Engineer: The target is barrier-to-autointegration factor from Bdelloidea: MSSTTSQKFRDFTSEPLKDKQLNEVPGLGPKLASNLEQSGITKAYELLGIYLTLLKNKEYFELWIRDNAGANRHQAKQCADSIDAFCSQFL

The starting nanobody, numbered sequentially along its chain, is: QVQLQESGGGLVQAGGSLRLSCAASGSLSSSSGKGWYRQAPGKQRELVAVIYYNFTFYADSVKGRFTISRDNAKNTVYLQMDSLRPEDTAVYYCNAIDFEEILEPYWGQGTQVTVSS

Co-folded model of the target and the binder:
Amino acid sequence: MSSTTSQKFRDFTSEPLKDKQLNEVPGLGPKLASNLEQSGITKAYELLGIYLTLLKNKEYFELWIRDNAGANRHQAKQCADSIDAFCSQFL
Amino acid sequence: QVQLQESGGGLVQAGGSLRLSCAASGSLSSSSGKGWYRQAPGKQRELVAVIYYNFTFYADSVKGRFTISRDNAKNTVYLQMDSLRPEDTAVYYCNAIDFEEILEPYWGQGTQVTVSS
């Protein structure tokens, strides 16, 4: 029925935005973005894709980013909140 | 519409291995996310592993013992379970989200894994 979220995801991945760097994601500071890049996550869409695959479970996303980027608990929560807020803007 | 079917469950002794398969009966895009969850009697369903392109995530309880993988040509996702323990006993469910169609997960019916000591 509703295809709004799917269309927004297709737009995100089919436009120059798919080349957007991590530091262009709202709420991601330069230090956290650098940590994610060291873990191999270089694009904003990759981070969003991981969150959606985790079924928008903020706790699992927080654990993932702590394990993969060395985020502390505060940084992990900030990143999860930012990604979740980004998802909510498409609703 | 997509239907998911798990297979490969069964009874195995502790320390043994099993490989679960989850085949989709419909078309899923290459951008779909897939995962495995499990539910033991009297417990809540918990995440085991997920895969999206080359990115994976594993629950701490299974890291180093379980491996998620996919075969896009067969439209199938796998869970290789090694060094099985009695606490891995559960019904295992696969899921998939197809970002090209609908952002709603599809779930399989589950397959029983029983690990005896």

Analyst: Every structure and outcome here is a computed prediction, with nothing measured in a lab.

Engineer: Binder Val50 rests against target Thr53 and Leu54, and binder Ile97 against target Leu55. What do Val50→Leu and Ile97→Lys do?

Analyst: The variant underperforms the start in silico by a wide margin. No reliable placement emerges, so contacts cannot explain it. A charge beside a hydrophobic leucine may be costly, but neither substitution is isolated.

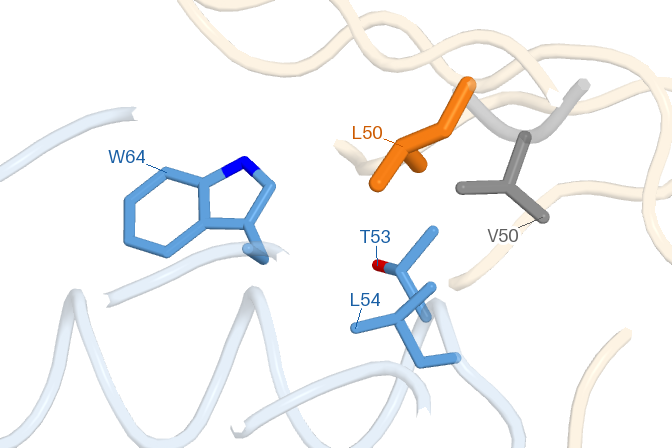
Val50→Leu near target Thr53, Leu54 and Trp64, with the old side chain gray, the new orange and the target blue. Only one of the repeated predictions is pictured each time, with dashes for its possible hydrogen bonds; the discussion ignores those that don't recur across predictions.

Engineer: Binder Tyr52, in CDR2, covers target Gly49, Ile50 and Thr53. How about Tyr52→Lys?

Analyst: It underperforms. The nanobody shifts, the lysine lies against target Glu46 and Ile50, and binder Phe57 loses target Leu63. Approaching an opposite charge apparently fails to repay the disturbed packing.

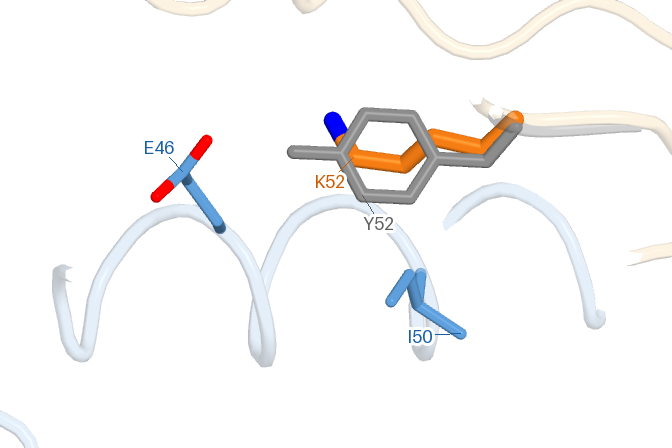
Tyr52→Lys with target Glu46 and Ile50.

Engineer: And Tyr52→Gly with Pro105→Tyr, where the proline only grazes target Leu55?

Analyst: That comes out about level, so the start remains the working design. Glycine makes no lasting contact, while the new tyrosine meets target Leu52, possibly offsetting the lost ring.

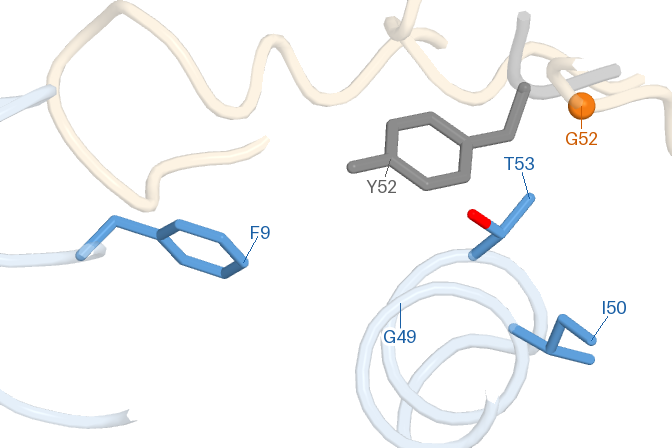
Tyr52→Gly with target Gly49, Ile50 and Thr53.

Engineer: Binder Phe99, in CDR3, touches target Phe9 and Leu52. What about Phe99→Ser together with Val50→Leu?

Analyst: The pair underperforms. The leucine keeps valine's partners, while serine trades two hydrophobic neighbors for target Tyr45, a plausible cost. Since a placement survives with binder Leu50, Ile97→Lys becomes the likelier cause of the earlier collapse.

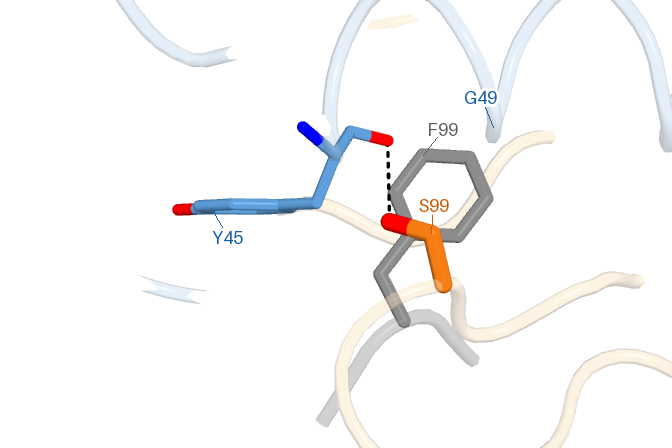
Phe99→Ser with target Tyr45 and Gly49.

Engineer: Binder Glu101 has a backbone hydrogen bond with target Ser6. How does Glu101→Met fare alongside Tyr52→Lys?

Analyst: This variant also underperforms. Methionine finds no stable partner, and lysine again meets target Glu46 and Ile50. Given its earlier result, lysine alone could account for the drop.

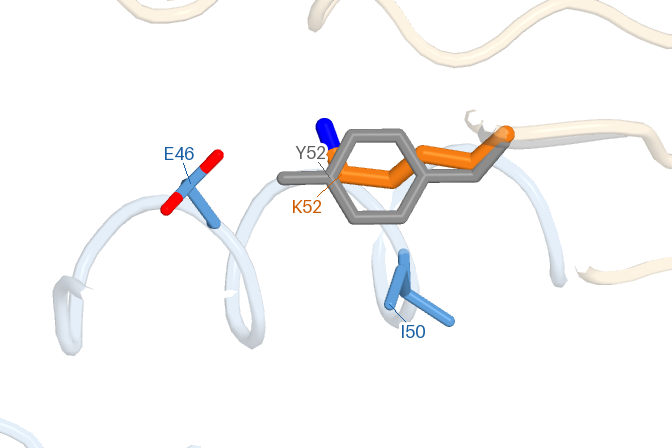
Tyr52→Lys beside target Glu46 and Ile50.

Engineer: Binder Phe55, in CDR2, leans on target Ile41 and Ile50. What does Phe55→Asn do?

Analyst: It outperforms the start in silico and becomes the working design. Asparagine hydrogen-bonds to target Ser39 and sits against Trp64 and Asn68. Binder Tyr52 gains a hydrogen bond to target Glu46, and binder Ile97 reaches target Thr53. A small amide probably lets the loop settle among these partly polar neighbors.

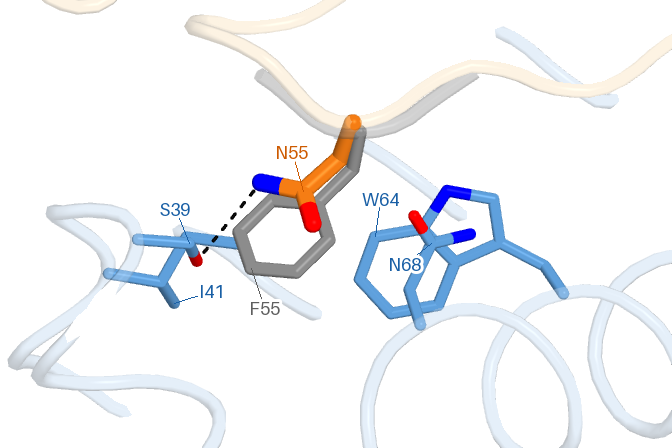
Phe55→Asn with target Ser39, Ile41, Trp64 and Asn68.

Engineer: Binder Phe99 now lies along target Tyr45, Glu46, Gly49 and Ile50. What about Phe99→Leu?

Analyst: Performance is about unchanged, and phenylalanine stays. Leucine keeps all those partners except Ile50, suggesting that this helix face does not require an aromatic ring.

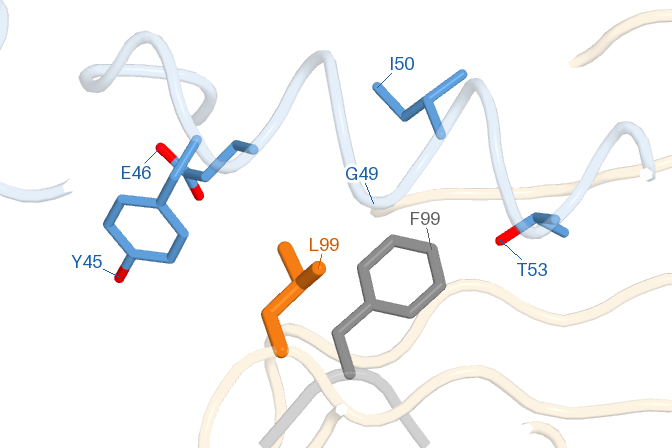
Phe99→Leu with target Tyr45, Glu46, Gly49 and Ile50.

Engineer: Binder Ser31, in CDR1, skims target Tyr45 and Glu46, while binder Ile97 contacts target Leu52 and Thr53. How do Ser31→Asn and Ile97→Val fare?

Analyst: Together they outperform the working design, and both are kept. The asparagine hydrogen-bonds to target Tyr45, and valine retains isoleucine's partners. New hydrogen bonds also join binder Asn55 to target Asn68, and binder Asn95 to the backbone of target Thr53. Longer polar reach, a closer fit around valine, or both may help.

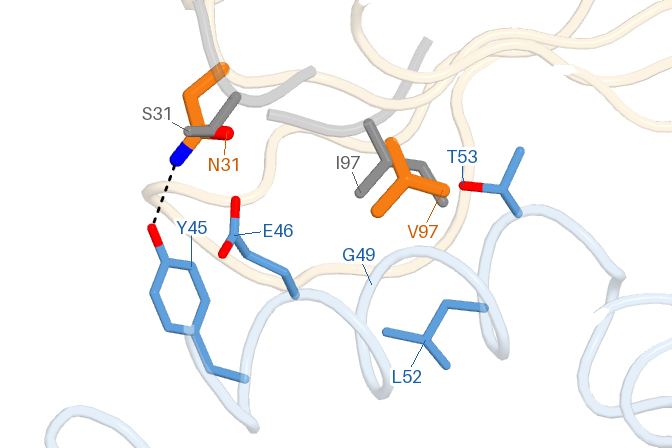
Ser31→Asn and Ile97→Val with target Tyr45, Glu46, Leu52 and Thr53.

Engineer: Binder Phe57 touches target Leu63, Trp64 and Asp67, and binder Asn95 has that backbone bond. What about Phe57→Ile with Asn95→Arg?

Analyst: They underperform. Isoleucine contacts target Leu54, Tyr60 and Trp64, but arginine loses the bond and merely brushes target Leu55. Binder Asn31 also loses its hydrogen bond. The missing polar links may matter, though either substitution could be responsible.

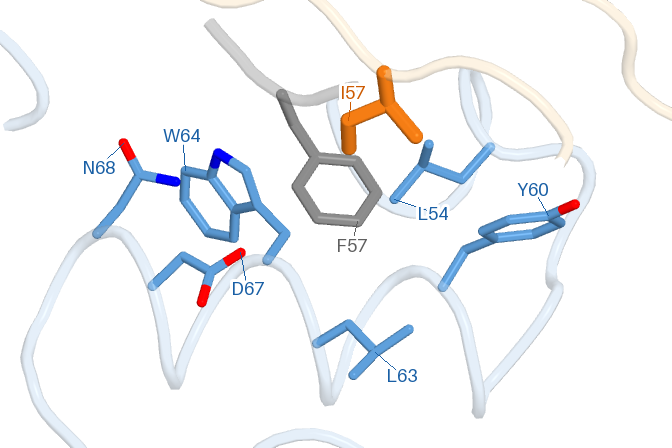
Phe57→Ile with target Leu54, Tyr60, Leu63 and Trp64.

Engineer: Binder Tyr53 rests on target Gly40. What happens with Tyr53→Lys and Phe57→Leu?

Analyst: This variant outperforms in silico and takes over as the working design. Lysine hydrogen-bonds to the backbone of target Gly40 and forms a salt bridge with target Glu46. Leucine fits against target Tyr60, Leu63 and Trp64. Charge pairing and hydrophobic fit could each contribute.

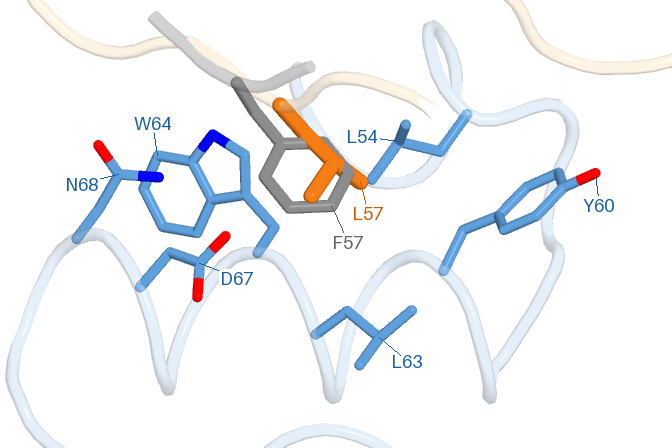
Phe57→Leu with target Tyr60, Leu63, Trp64 and Asp67.

Engineer: Binder Asn54 hardly reaches target Ser39, and binder Phe99 covers target Glu46, Gly49 and Ile50. How about Asn54→His with Phe99→Leu?

Analyst: It is roughly a tie, and neither is kept. Histidine's contact is just as faint, while leucine exchanges target Ile50 for Tyr45, apparently an even trade.

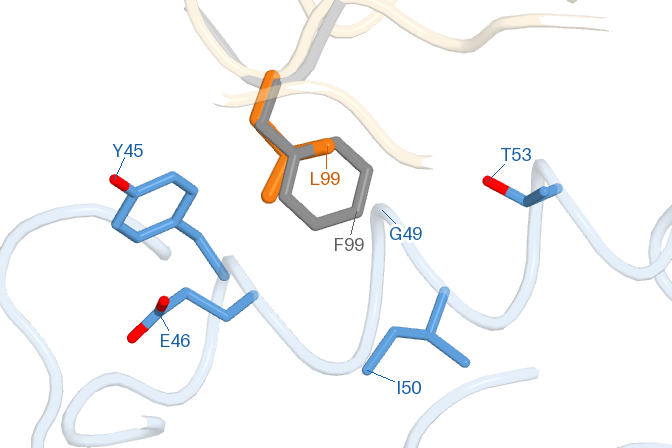
Phe99→Leu beside target Tyr45, Glu46, Gly49 and Ile50.

Engineer: Binder Ile102, in CDR3, lightly brushes target Leu48, Leu52 and Leu91. What do Ile102→Leu and Asn54→Val do?

Analyst: They outperform the working design, and both carry forward. Leucine nestles against target Tyr45, Leu48 and Leu52, and valine makes firmer contact with target Ser39. Leucine branches farther from the backbone than isoleucine, which may suit this hydrophobic patch, though valine may share the credit.

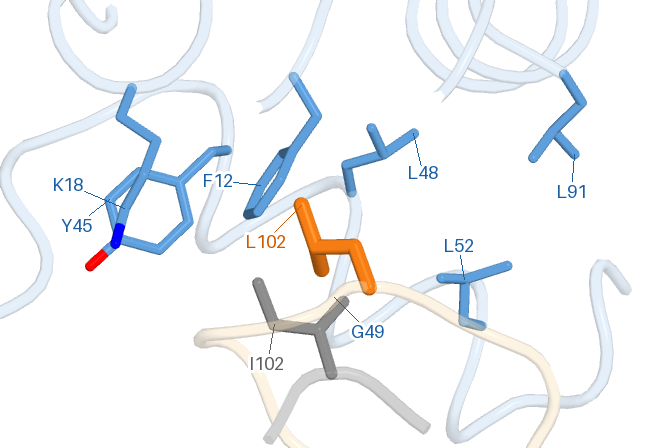
Ile102→Leu with target Tyr45, Leu48, Leu52 and Leu91.

Engineer: With binder Leu102 on that patch and binder Asn95 bonded to target Thr53, what about Asn95→Phe and Leu102→Ile?

Analyst: The combination underperforms. Phenylalanine touches target Thr53 and Leu55, but its ring cannot supply the hydrogen bond. Isoleucine moves to target Phe12 and Thr13, and binder Leu47 loses a backbone bond with target Tyr60. Any of these changes could hurt.

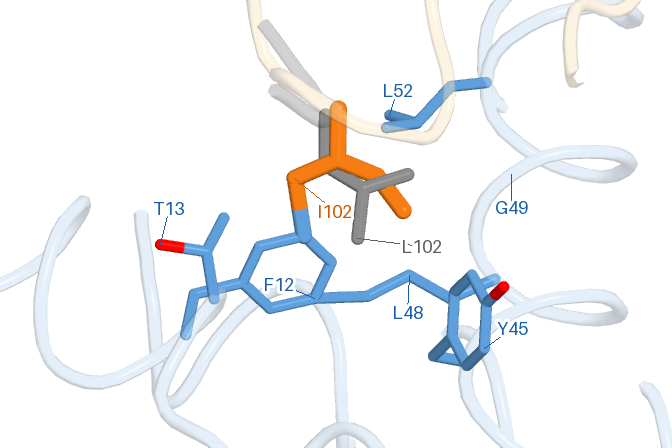
Leu102→Ile with target Phe12, Thr13, Tyr45, Leu48 and Leu52.

Engineer: Binder Tyr52 hydrogen-bonds to target Glu46, and binder Asn55 to target Ser39 and Asn68. How do Tyr52→Phe and Asn55→Asp fare?

Analyst: In silico, they underperform. Lacking the hydroxyl, the ring leaves target Glu46 and lies against Ile50, Thr53, Leu54 and Trp64. Aspartate bonds to target Trp64 and Asn68 but not Ser39, and binder Leu47 and Thr56 lose backbone bonds. These modest changes seem to unsettle a wider network.

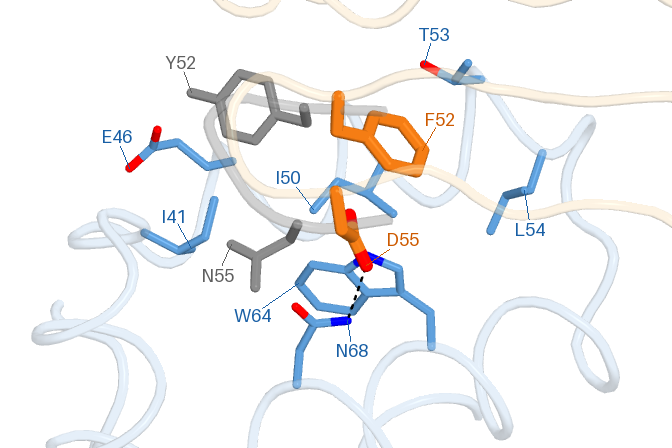
Tyr52→Phe and Asn55→Asp with target Glu46, Ile50, Trp64 and Asn68.

Engineer: Binder Gly33 just grazes target Thr53, and binder Leu102 occupies its hydrophobic patch. What about Gly33→Ala with Leu102→Val?

Analyst: That underperforms the working design. Alanine settles against target Thr53, but valine holds no consistent contact, probably because it is too short to reach the patch.

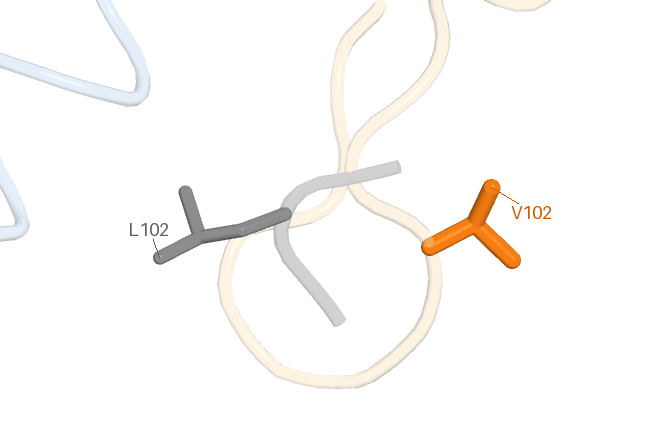
Leu102→Val, with no target residue near enough to draw.

Engineer: Binder Tyr52 and Lys53 both engage target Glu46. What follows from Tyr52→Ser and Lys53→Tyr?

Analyst: The variant underperforms. Serine touches only target Ile50, and tyrosine lies on target Ser39 and Gly40. Losing both links to the glutamate is the likely cost, even though binder Asn31 picks one up.

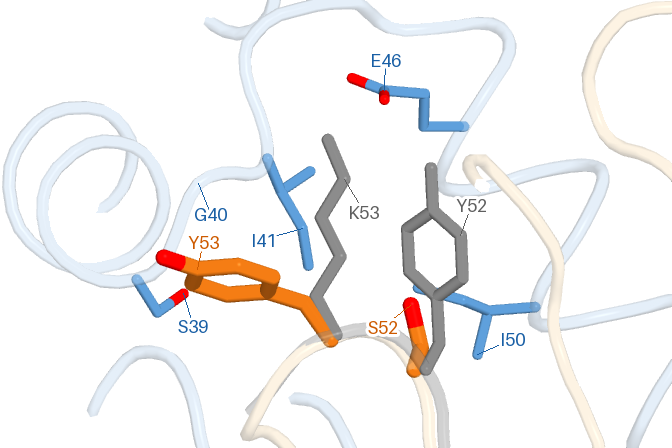
Tyr52→Ser and Lys53→Tyr with target Ser39, Gly40, Glu46 and Ile50.

Engineer: And Asn95→Gln, at the binder position bonded to the backbone of target Thr53?

Analyst: It performs on a par, so asparagine stays. Glutamine keeps the bond and adds some packing against that threonine, suggesting that either amide serves.

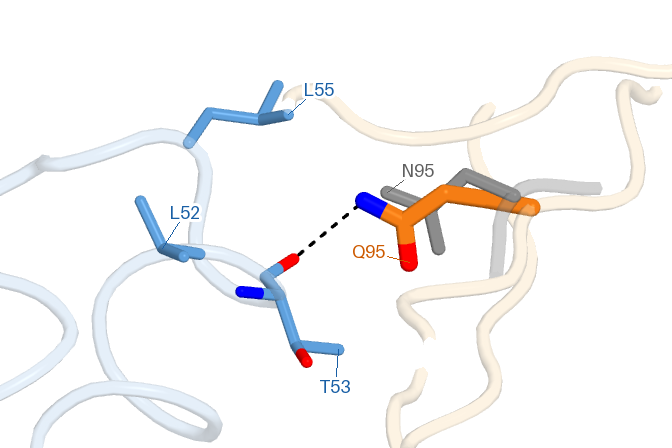
Asn95→Gln with target Leu52, Thr53 and Leu55.

Engineer: Which design is best overall?

Analyst: The working design carrying Ser31→Asn, Tyr53→Lys, Asn54→Val, Phe55→Asn, Phe57→Leu, Ile97→Val and Ile102→Leu, which far outperforms the start in silico: QVQLQESGGGLVQAGGSLRLSCAASGSLSSNSGKGWYRQAPGKQRELVAVIYKVNTLYADSVKGRFTISRDNAKNTVYLQMDSLRPEDTAVYYCNAVDFEELLEPYWGQGTQVTVSS

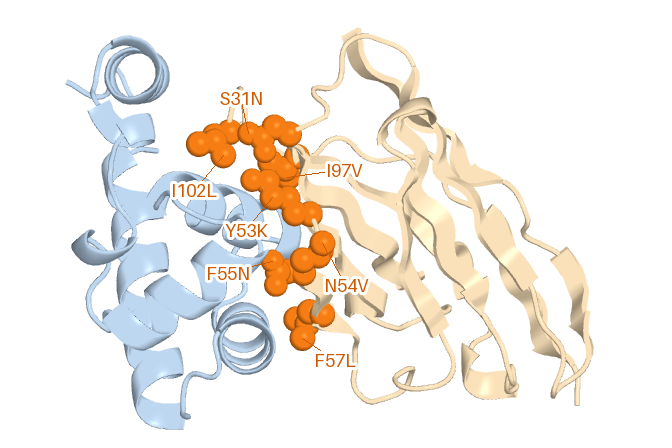
The final complex, with the target pale blue, the binder pale orange and changed side chains as orange spheres.

Engineer: What does this target want from a binder?

Analyst: The predictions favor a polar network flanked by hydrophobic packing. In CDR2, binder Asn55, the only gain traced to a single substitution, offers an amide to target Ser39 and Asn68. Binder Tyr52 and Lys53 offer a hydroxyl and a positive charge to target Glu46. Amides at binder positions 31 and 95 reach target Tyr45 and the Thr53 backbone.

For packing, they favor leucine at binder position 57 against target Tyr60, Leu63 and Trp64, and at 102 against target Tyr45, Leu48 and Leu52. Valine fits at binder positions 50, 54 and 97, and phenylalanine or leucine at 99, while framework Tyr37 and Trp107 cover target Leu55.

They disfavor lysine at binder position 52. With less certainty, because the substitutions come in pairs, they also argue against lysine at 97, aspartate at 55, serine at 99, arginine or phenylalanine at 95, isoleucine or valine at 102, and giving up CDR2's links to target Glu46.